Editing a minibinder against an HPt domain protein

The starting design was a 68-residue minibinder that laid two helices across a largely helical face of its target, an HPt domain-containing protein from Pichia kudriavzevii.

Target sequence: MSVTQETLENSKLINWTIFQEILLMDEDEEGFAFSLIETFVEQAKDTFTKIEELLGDNNGDTEDNLRQLSQLGHYLKGSAAALGLQMVQNECERIQNYGKKESVAYEDDPLVANANTPQDWLRCCSSAFQQAKIYFEESRQLLSGYFRAPL

Starting binder: MKRKEKKKKLRRRIKRLIELLVTMLLLIIVLGFFTSGGTSPEEIDEKIPKVIEKFARVMEKIIERLEQ

The predicted pose of the binder on its target:
Amino acid sequence: MSVTQETLENSKLINWTIFQEILLMDEDEEGFAFSLIETFVEQAKDTFTKIEELLGDNNGDTEDNLRQLSQLGHYLKGSAAALGLQMVQNECERIQNYGKKESVAYEDDPLVANANTPQDWLRCCSSAFQQAKIYFEESRQLLSGYFRAPL
Amino acid sequence: MKRKEKKKKLRRRIKRLIELLVTMLLLIIVLGFFTSGGTSPEEIDEKIPKVIEKFARVMEKIIERLEQ
């Protein structure tokens, strides 16, 4: 129930060095950190909806869908990194790279090691996206607890 | 802490704020280009000024501290 600063410092979900910098900005404007995270959560949920549409577009241009997934992964990665949401950042980087059909850092995953067709890369993106959603939800709940307010 | 160190810290905070602002604006704007029927231009028009205003308030207060 209680989420403290120590909880955040010890969580794998949070890069405390980065996240702390954002909390310190509240010295200049009360509620800034919470408001910034609210904006990210809202935008991430909208982006997840678009990613789901691209992954479920069975009749569309698969190569173009992969390109769009890579772009969305890239911007989500950047936003997550800026807030110190490192597990979300890592999975968004996977989405970005899989949309580009890149596997160098991920060859230990059998799904990635055997990826050959555009459809294989869509499945890789889908797997990373499911994991991104899990870490996003865990991060949202953790930070909601810390701020004692719904995110 | 020396006055120069305090000002360096505040300038770094401004640079960090600019990076955060750009990141959030890009996420909002890029998603607007990908949405074909769900997100309205009115929602984007409403979100961008709100984000800019939040950052402007923090930056203004940091600039005031730099002038002290």

All structures and binding effects here were model predictions, and experiments might show something different.

On the binder's first helix, R13 and R16 paired with the target's acidic E21, E27 and D28. Binder L17, L20 and M24 covered a hydrophobic patch including target M25, F32 and L36, while binder L27 and F34 reached target Y75 and L72, respectively. The second helix added further packing and salt bridges. Each step edited the best design so far, called the template.

The first step made L20I and T23A, which rendered the binder more potent in the prediction. Binder I20 kept target I22 and L36 but gave up M25 and A82. Where threonine had rested against target S79, binder A23 formed a backbone hydrogen bond, perhaps because a smaller side chain allowed a closer approach. Both edits entered the template.

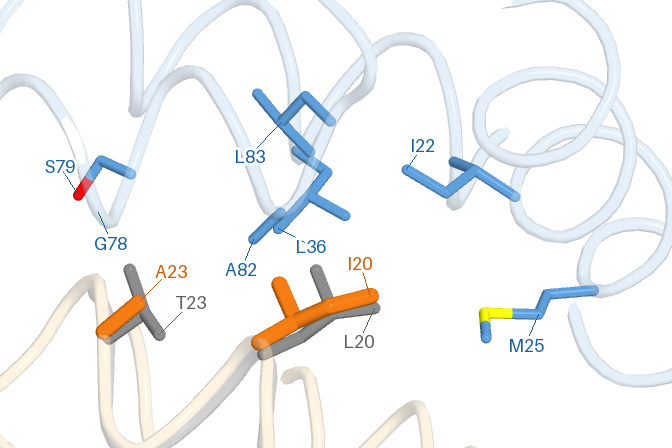
L20I and T23A near target I22, L36 and S79, with old side chains gray, new ones orange and target residues blue. The close-ups each come from a single predicted structure, whose polar contacts are dashed; the text goes by what most predictions agree on, which may be fewer bonds.

Introducing V58I and R65A greatly decreased predicted affinity. Binder I58 touched target E29 and F32 just as valine had, but A65 lost the salt bridge to target D28, and binder I62 also left that residue. Leaving this acid less well partnered was a plausible cost. The template stayed as it was.

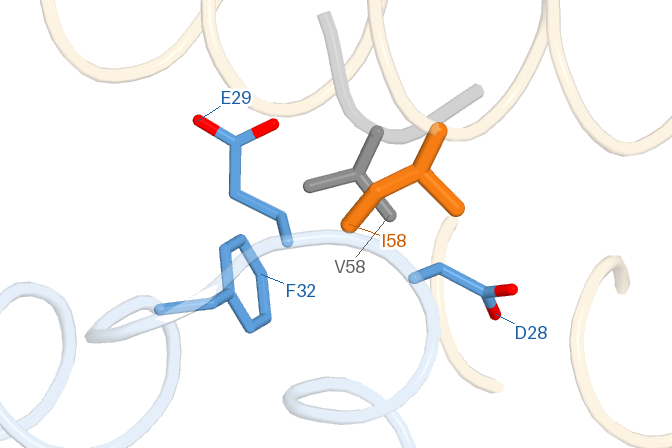
V58I beside target D28, E29 and F32.

Per the model, I20V, M24L, V58M and I62V together probably lowered affinity. Binder M58 reached additional target residues, M25 and D28, and binder V62 still met D28. However, binder V20 lost target I22, and binder L24 kept only target F40, losing L36 and L83. Thinner packing on the hydrophobic patch may have outweighed any gain, and the set was dropped.

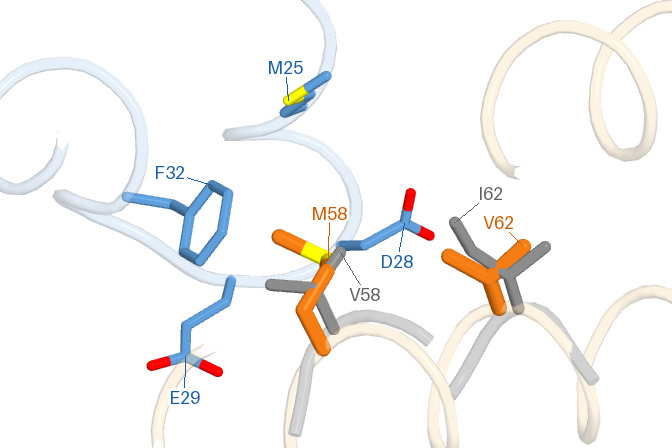
V58M and I62V with target M25, D28, E29 and F32.

The next step, L26G, F34L, E53N and V58M, made the binder more potent in the model. Binder L34 kept target Q68, L72 and a backbone hydrogen bond to K50, though it covered less than phenylalanine had. Binder M58 again extended to target M25 and D28. Binder G26 largely released target Y75, and position 53 had no lasting contact before or after. All four edits were carried forward, with none separately creditable.

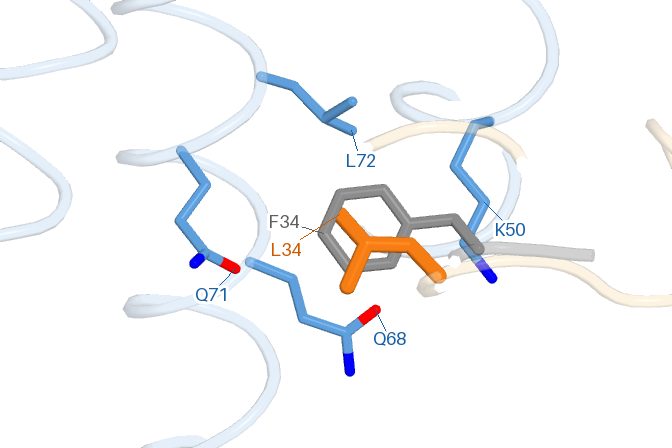
F34L among target K50, Q68, Q71 and L72.

Bringing in G26V, L34V, K47N and R57K decreased computed affinity. Binder V26 regained target Y75 and binder K57 paired with target E29, but binder N47 lost the salt bridge to target D46, and V34 lost its backbone bond to target K50. The new contacts apparently did not repay the losses, so the template stood.

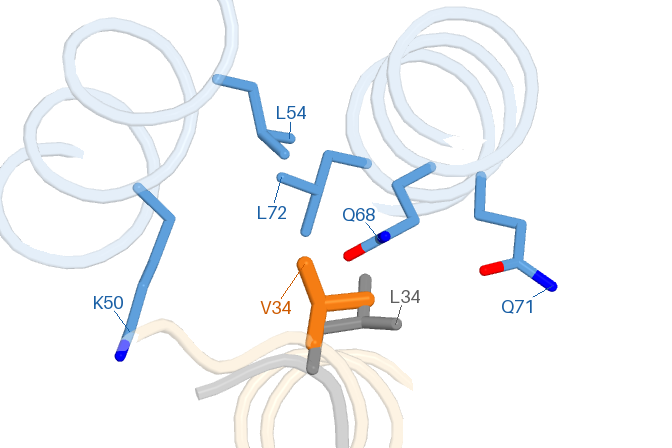
L34V with target K50, Q68 and L72.

According to the model, R13I, M24Y, K54D and R57V probably lowered affinity sharply. Binder R13 had paired with target E27 and D28, whereas isoleucine merely touched target M25. Binder Y24 found a hydrogen bond to the backbone of target L36, binder D54 nearly lost target F32, and position 57 remained marginal. Removing positive charges and adding a negative one probably suited this acidic surface poorly. None was kept.

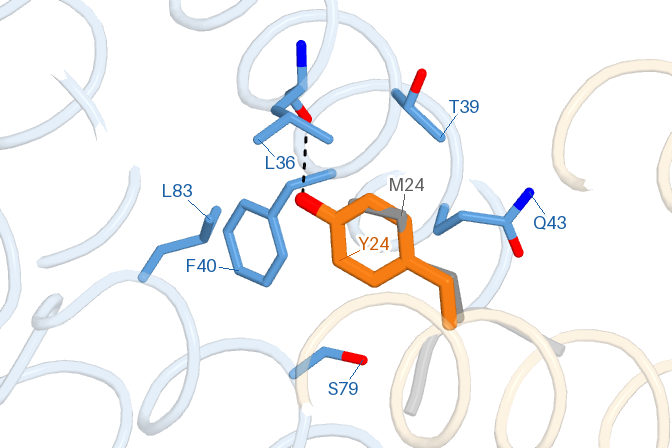
M24Y amid target L36, T39, F40 and S79.

R12N, R16N, L27G and L34W left the binder far less potent in the prediction and were discarded. The short, neutral asparagines lost the salt bridges to target E21, along with binder R16's hydrogen bond to the backbone of target A82. Binder G27 had no side chain to fill the space by target Q43, Y75 and L76. Binder W34 still lay against target K50, Q68 and L72, but without the backbone bond.

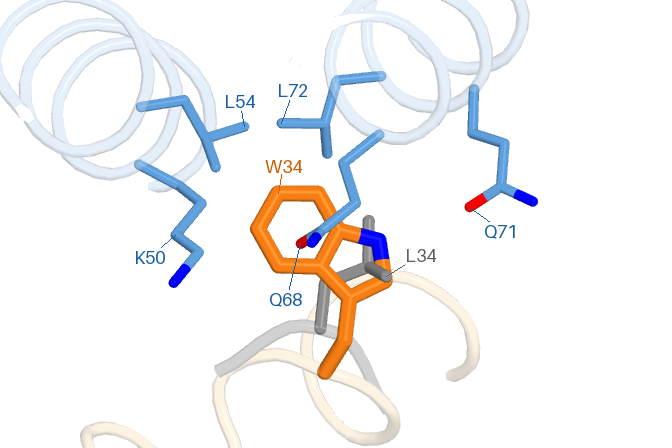
L34W beside target K50, Q68 and L72.

Introducing L27N, V51L and R65K increased predicted affinity. Where leucine had offered only packing, binder N27 hydrogen-bonded to target Q43 and S79 and to the backbone of target Y75 and L76. An amide can both donate and accept hydrogen bonds, which probably suited this partly polar site, although the edit was not tested alone. Binder L51 only grazed target T39, and binder K65 preserved the salt bridge to target D28. All three joined the template.

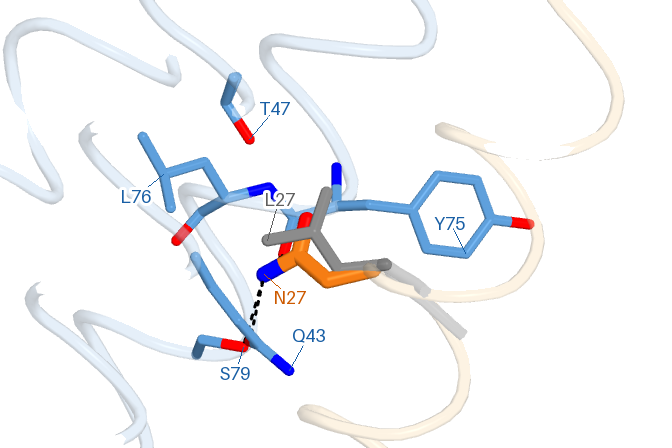
L27N among target Q43, Y75, L76 and S79.

Per the model, I28V and F33A probably did not alter affinity appreciably. Binder position 28 only brushed target Q43 with either side chain, and position 33 had no stable partner. Binder N27 traded its bonds with target Q43 and L76 for one with T47. The template was retained.

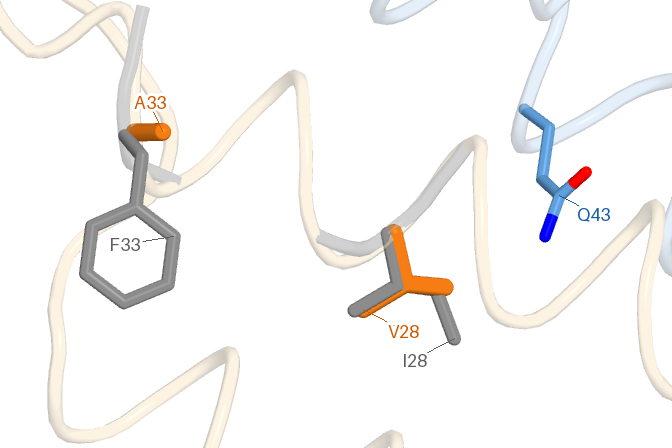
I28V and F33A with target Q43.

R12Y, K54Y and K65Y rendered the binder much less potent by prediction. In the template, these positions had bonded to target E21, S35 and D28, respectively. The variant could not be placed reliably, so its contacts were unknown, though exchanging positive charges for bulky neutral rings was a likely burden. The edits were set aside.

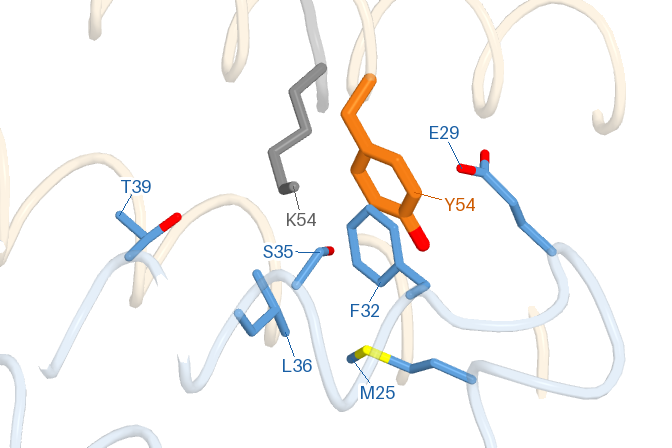
K54Y, overlaid on the template's pose, near target F32, S35 and T39.

Adding L17F, L31F, T35N and K47A cut modelled affinity steeply, and the template stood. Binder F17 kept target M25 and F32, binder F31 added target T47 to D46, and binder N35 remained peripheral. Binder A47 lost the salt bridge to target D46, while binder K9 lost target E27 and binder N27 lost its bond to target Y75. The larger rings may have disturbed their neighbours, but the contacts did not clearly explain so large a drop.

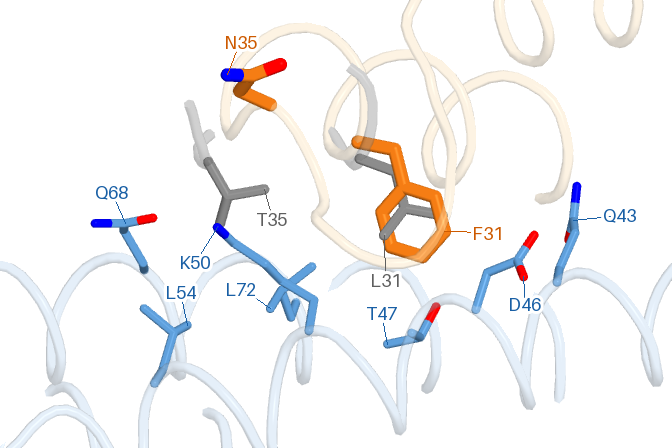
L31F and T35N near target D46, T47, K50 and Q68.

The model indicated that R12M and L17D probably lowered affinity greatly. It gave no trustworthy arrangement for the complex. Judging from the template, binder M12 could no longer form a salt bridge with target E21, and binder D17 would have pressed a charge against the hydrophobic target M25 and F32. Neither edit was kept.

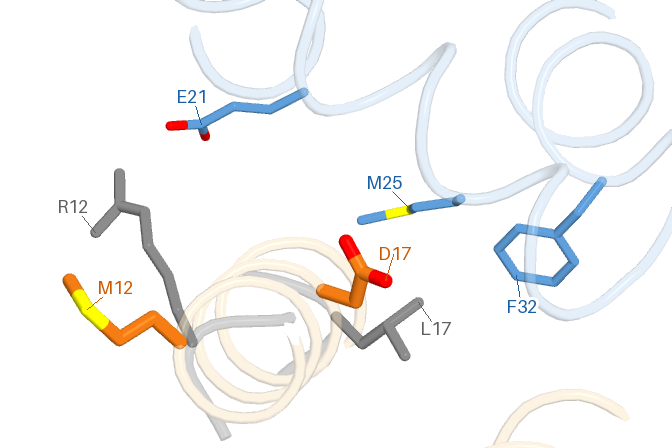
L17D and R12M, overlaid on the template's pose, with target E21, M25 and F32.

A23L, L31I, L34P and F55Y made the binder far less potent in the model. Binder L23 touched target G78 but lost the backbone bond to S79, and binder P34 left target L72, possibly because proline distorted the helix end. Binder I31 gained target T47 and K50, and binder Y55 stayed on target L36. The template was unchanged.

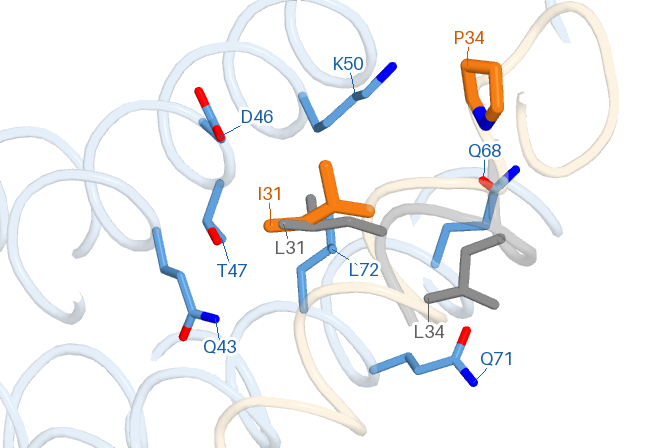
L31I and L34P with target D46, T47, K50 and L72.

Introducing R12Y, R13H and L17R strongly decreased expected affinity. Binder Y12 lost target E21, and binder H13 turned to that residue, abandoning target E27 and D28. Binder R17 picked up target D28 but left F32. The whole binder shifted, separating its R16 from target A82 and its I20 from target L36, which suggested that charge could not simply be moved along the helix. The set was rejected.

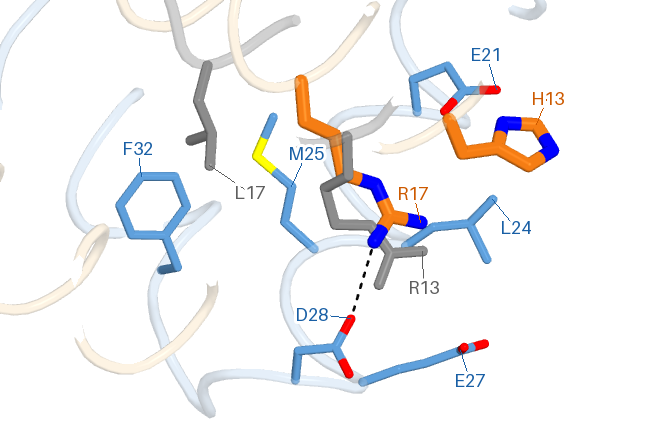
R13H and L17R near target E21, M25, D28 and F32.

Per the model, L10V, R16N and K65I probably reduced affinity by a wide margin. No dependable placement emerged. Binder L10 had hardly reached target D28, so the likelier costs were removing binder R16 from target E21 and A82, and binder K65 from target D28. These edits were also dropped.

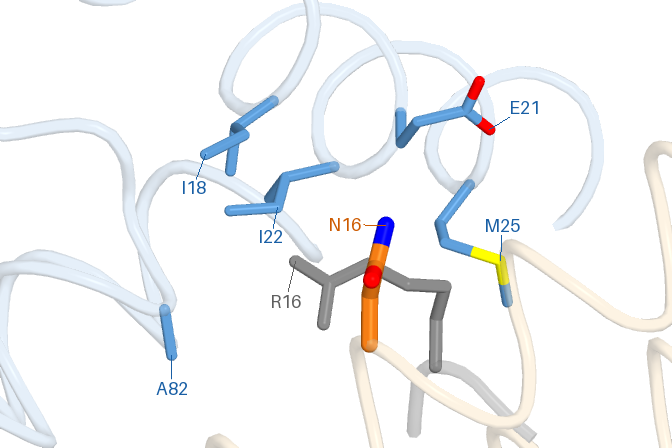
R16N with target E21, M25 and A82.

R12K, R13K and L17Q rendered the binder far less potent in the prediction, despite preserving its charge. Binder K12 lost target E21, binder K13 kept only target E27, and binder Q17 held target M25 but not F32. The binder again shifted, loosening the hold of its R16 and I20. Arginine's reach and broad charged group may have mattered, as may leucine's hydrophobicity, but this step could not separate them. The template stood.

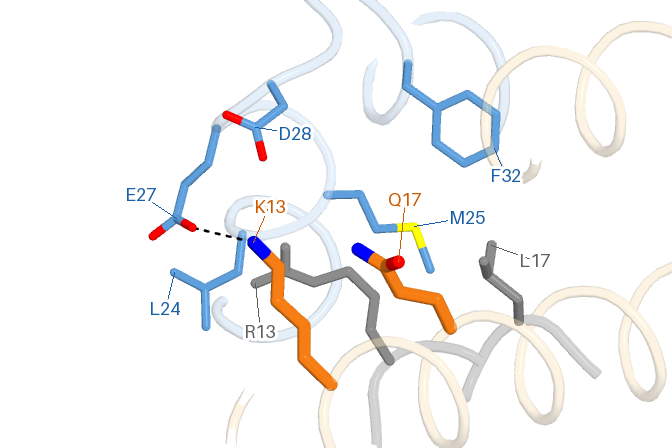
R13K and L17Q beside target M25, E27, D28 and F32.

The best design overall carried L20I, T23A, L26G, L27N, F34L, V51L, E53N, V58M and R65K, and was predicted to bind far better than the start.

Final binder: MKRKEKKKKLRRRIKRLIEILVAMLGNIIVLGFLTSGGTSPEEIDEKIPKLINKFARMMEKIIEKLEQ

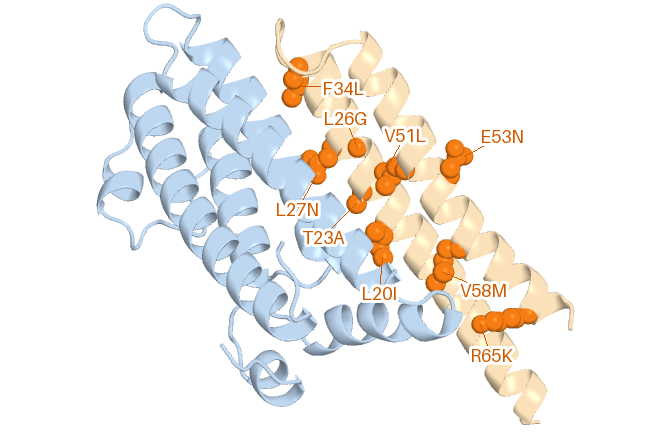
The whole final complex, with the target pale blue, the binder pale orange and side chains that differ from the start as orange spheres.

Taken together, the predictions favored positive charge facing the target's acids: binder arginines at 12, 13 and 16 against target E21, E27 and D28, lysine or arginine at binder 65 against target D28, and lysine at binder 47 against target D46. Over the hydrophobic patch of target M25, F32, L36, F40 and L83, they favored binder L17, I20, M24, F55 and M58. Further along, the preferred binder had a small alanine at 23 by target S79, a hydrogen-bonding asparagine at 27 by target Q43 and S79, and leucine at 34 on target L72. Binder positions 28 and 33 tolerated smaller side chains.

The predictions disfavored sets of edits that stripped the binder's salt bridges, put polar or charged residues at 17, shortened the side chains at 20 and 24, or combined bulk at 23 with proline at 34. Because edits always came in groups, each of these preferences remained an inference about its position.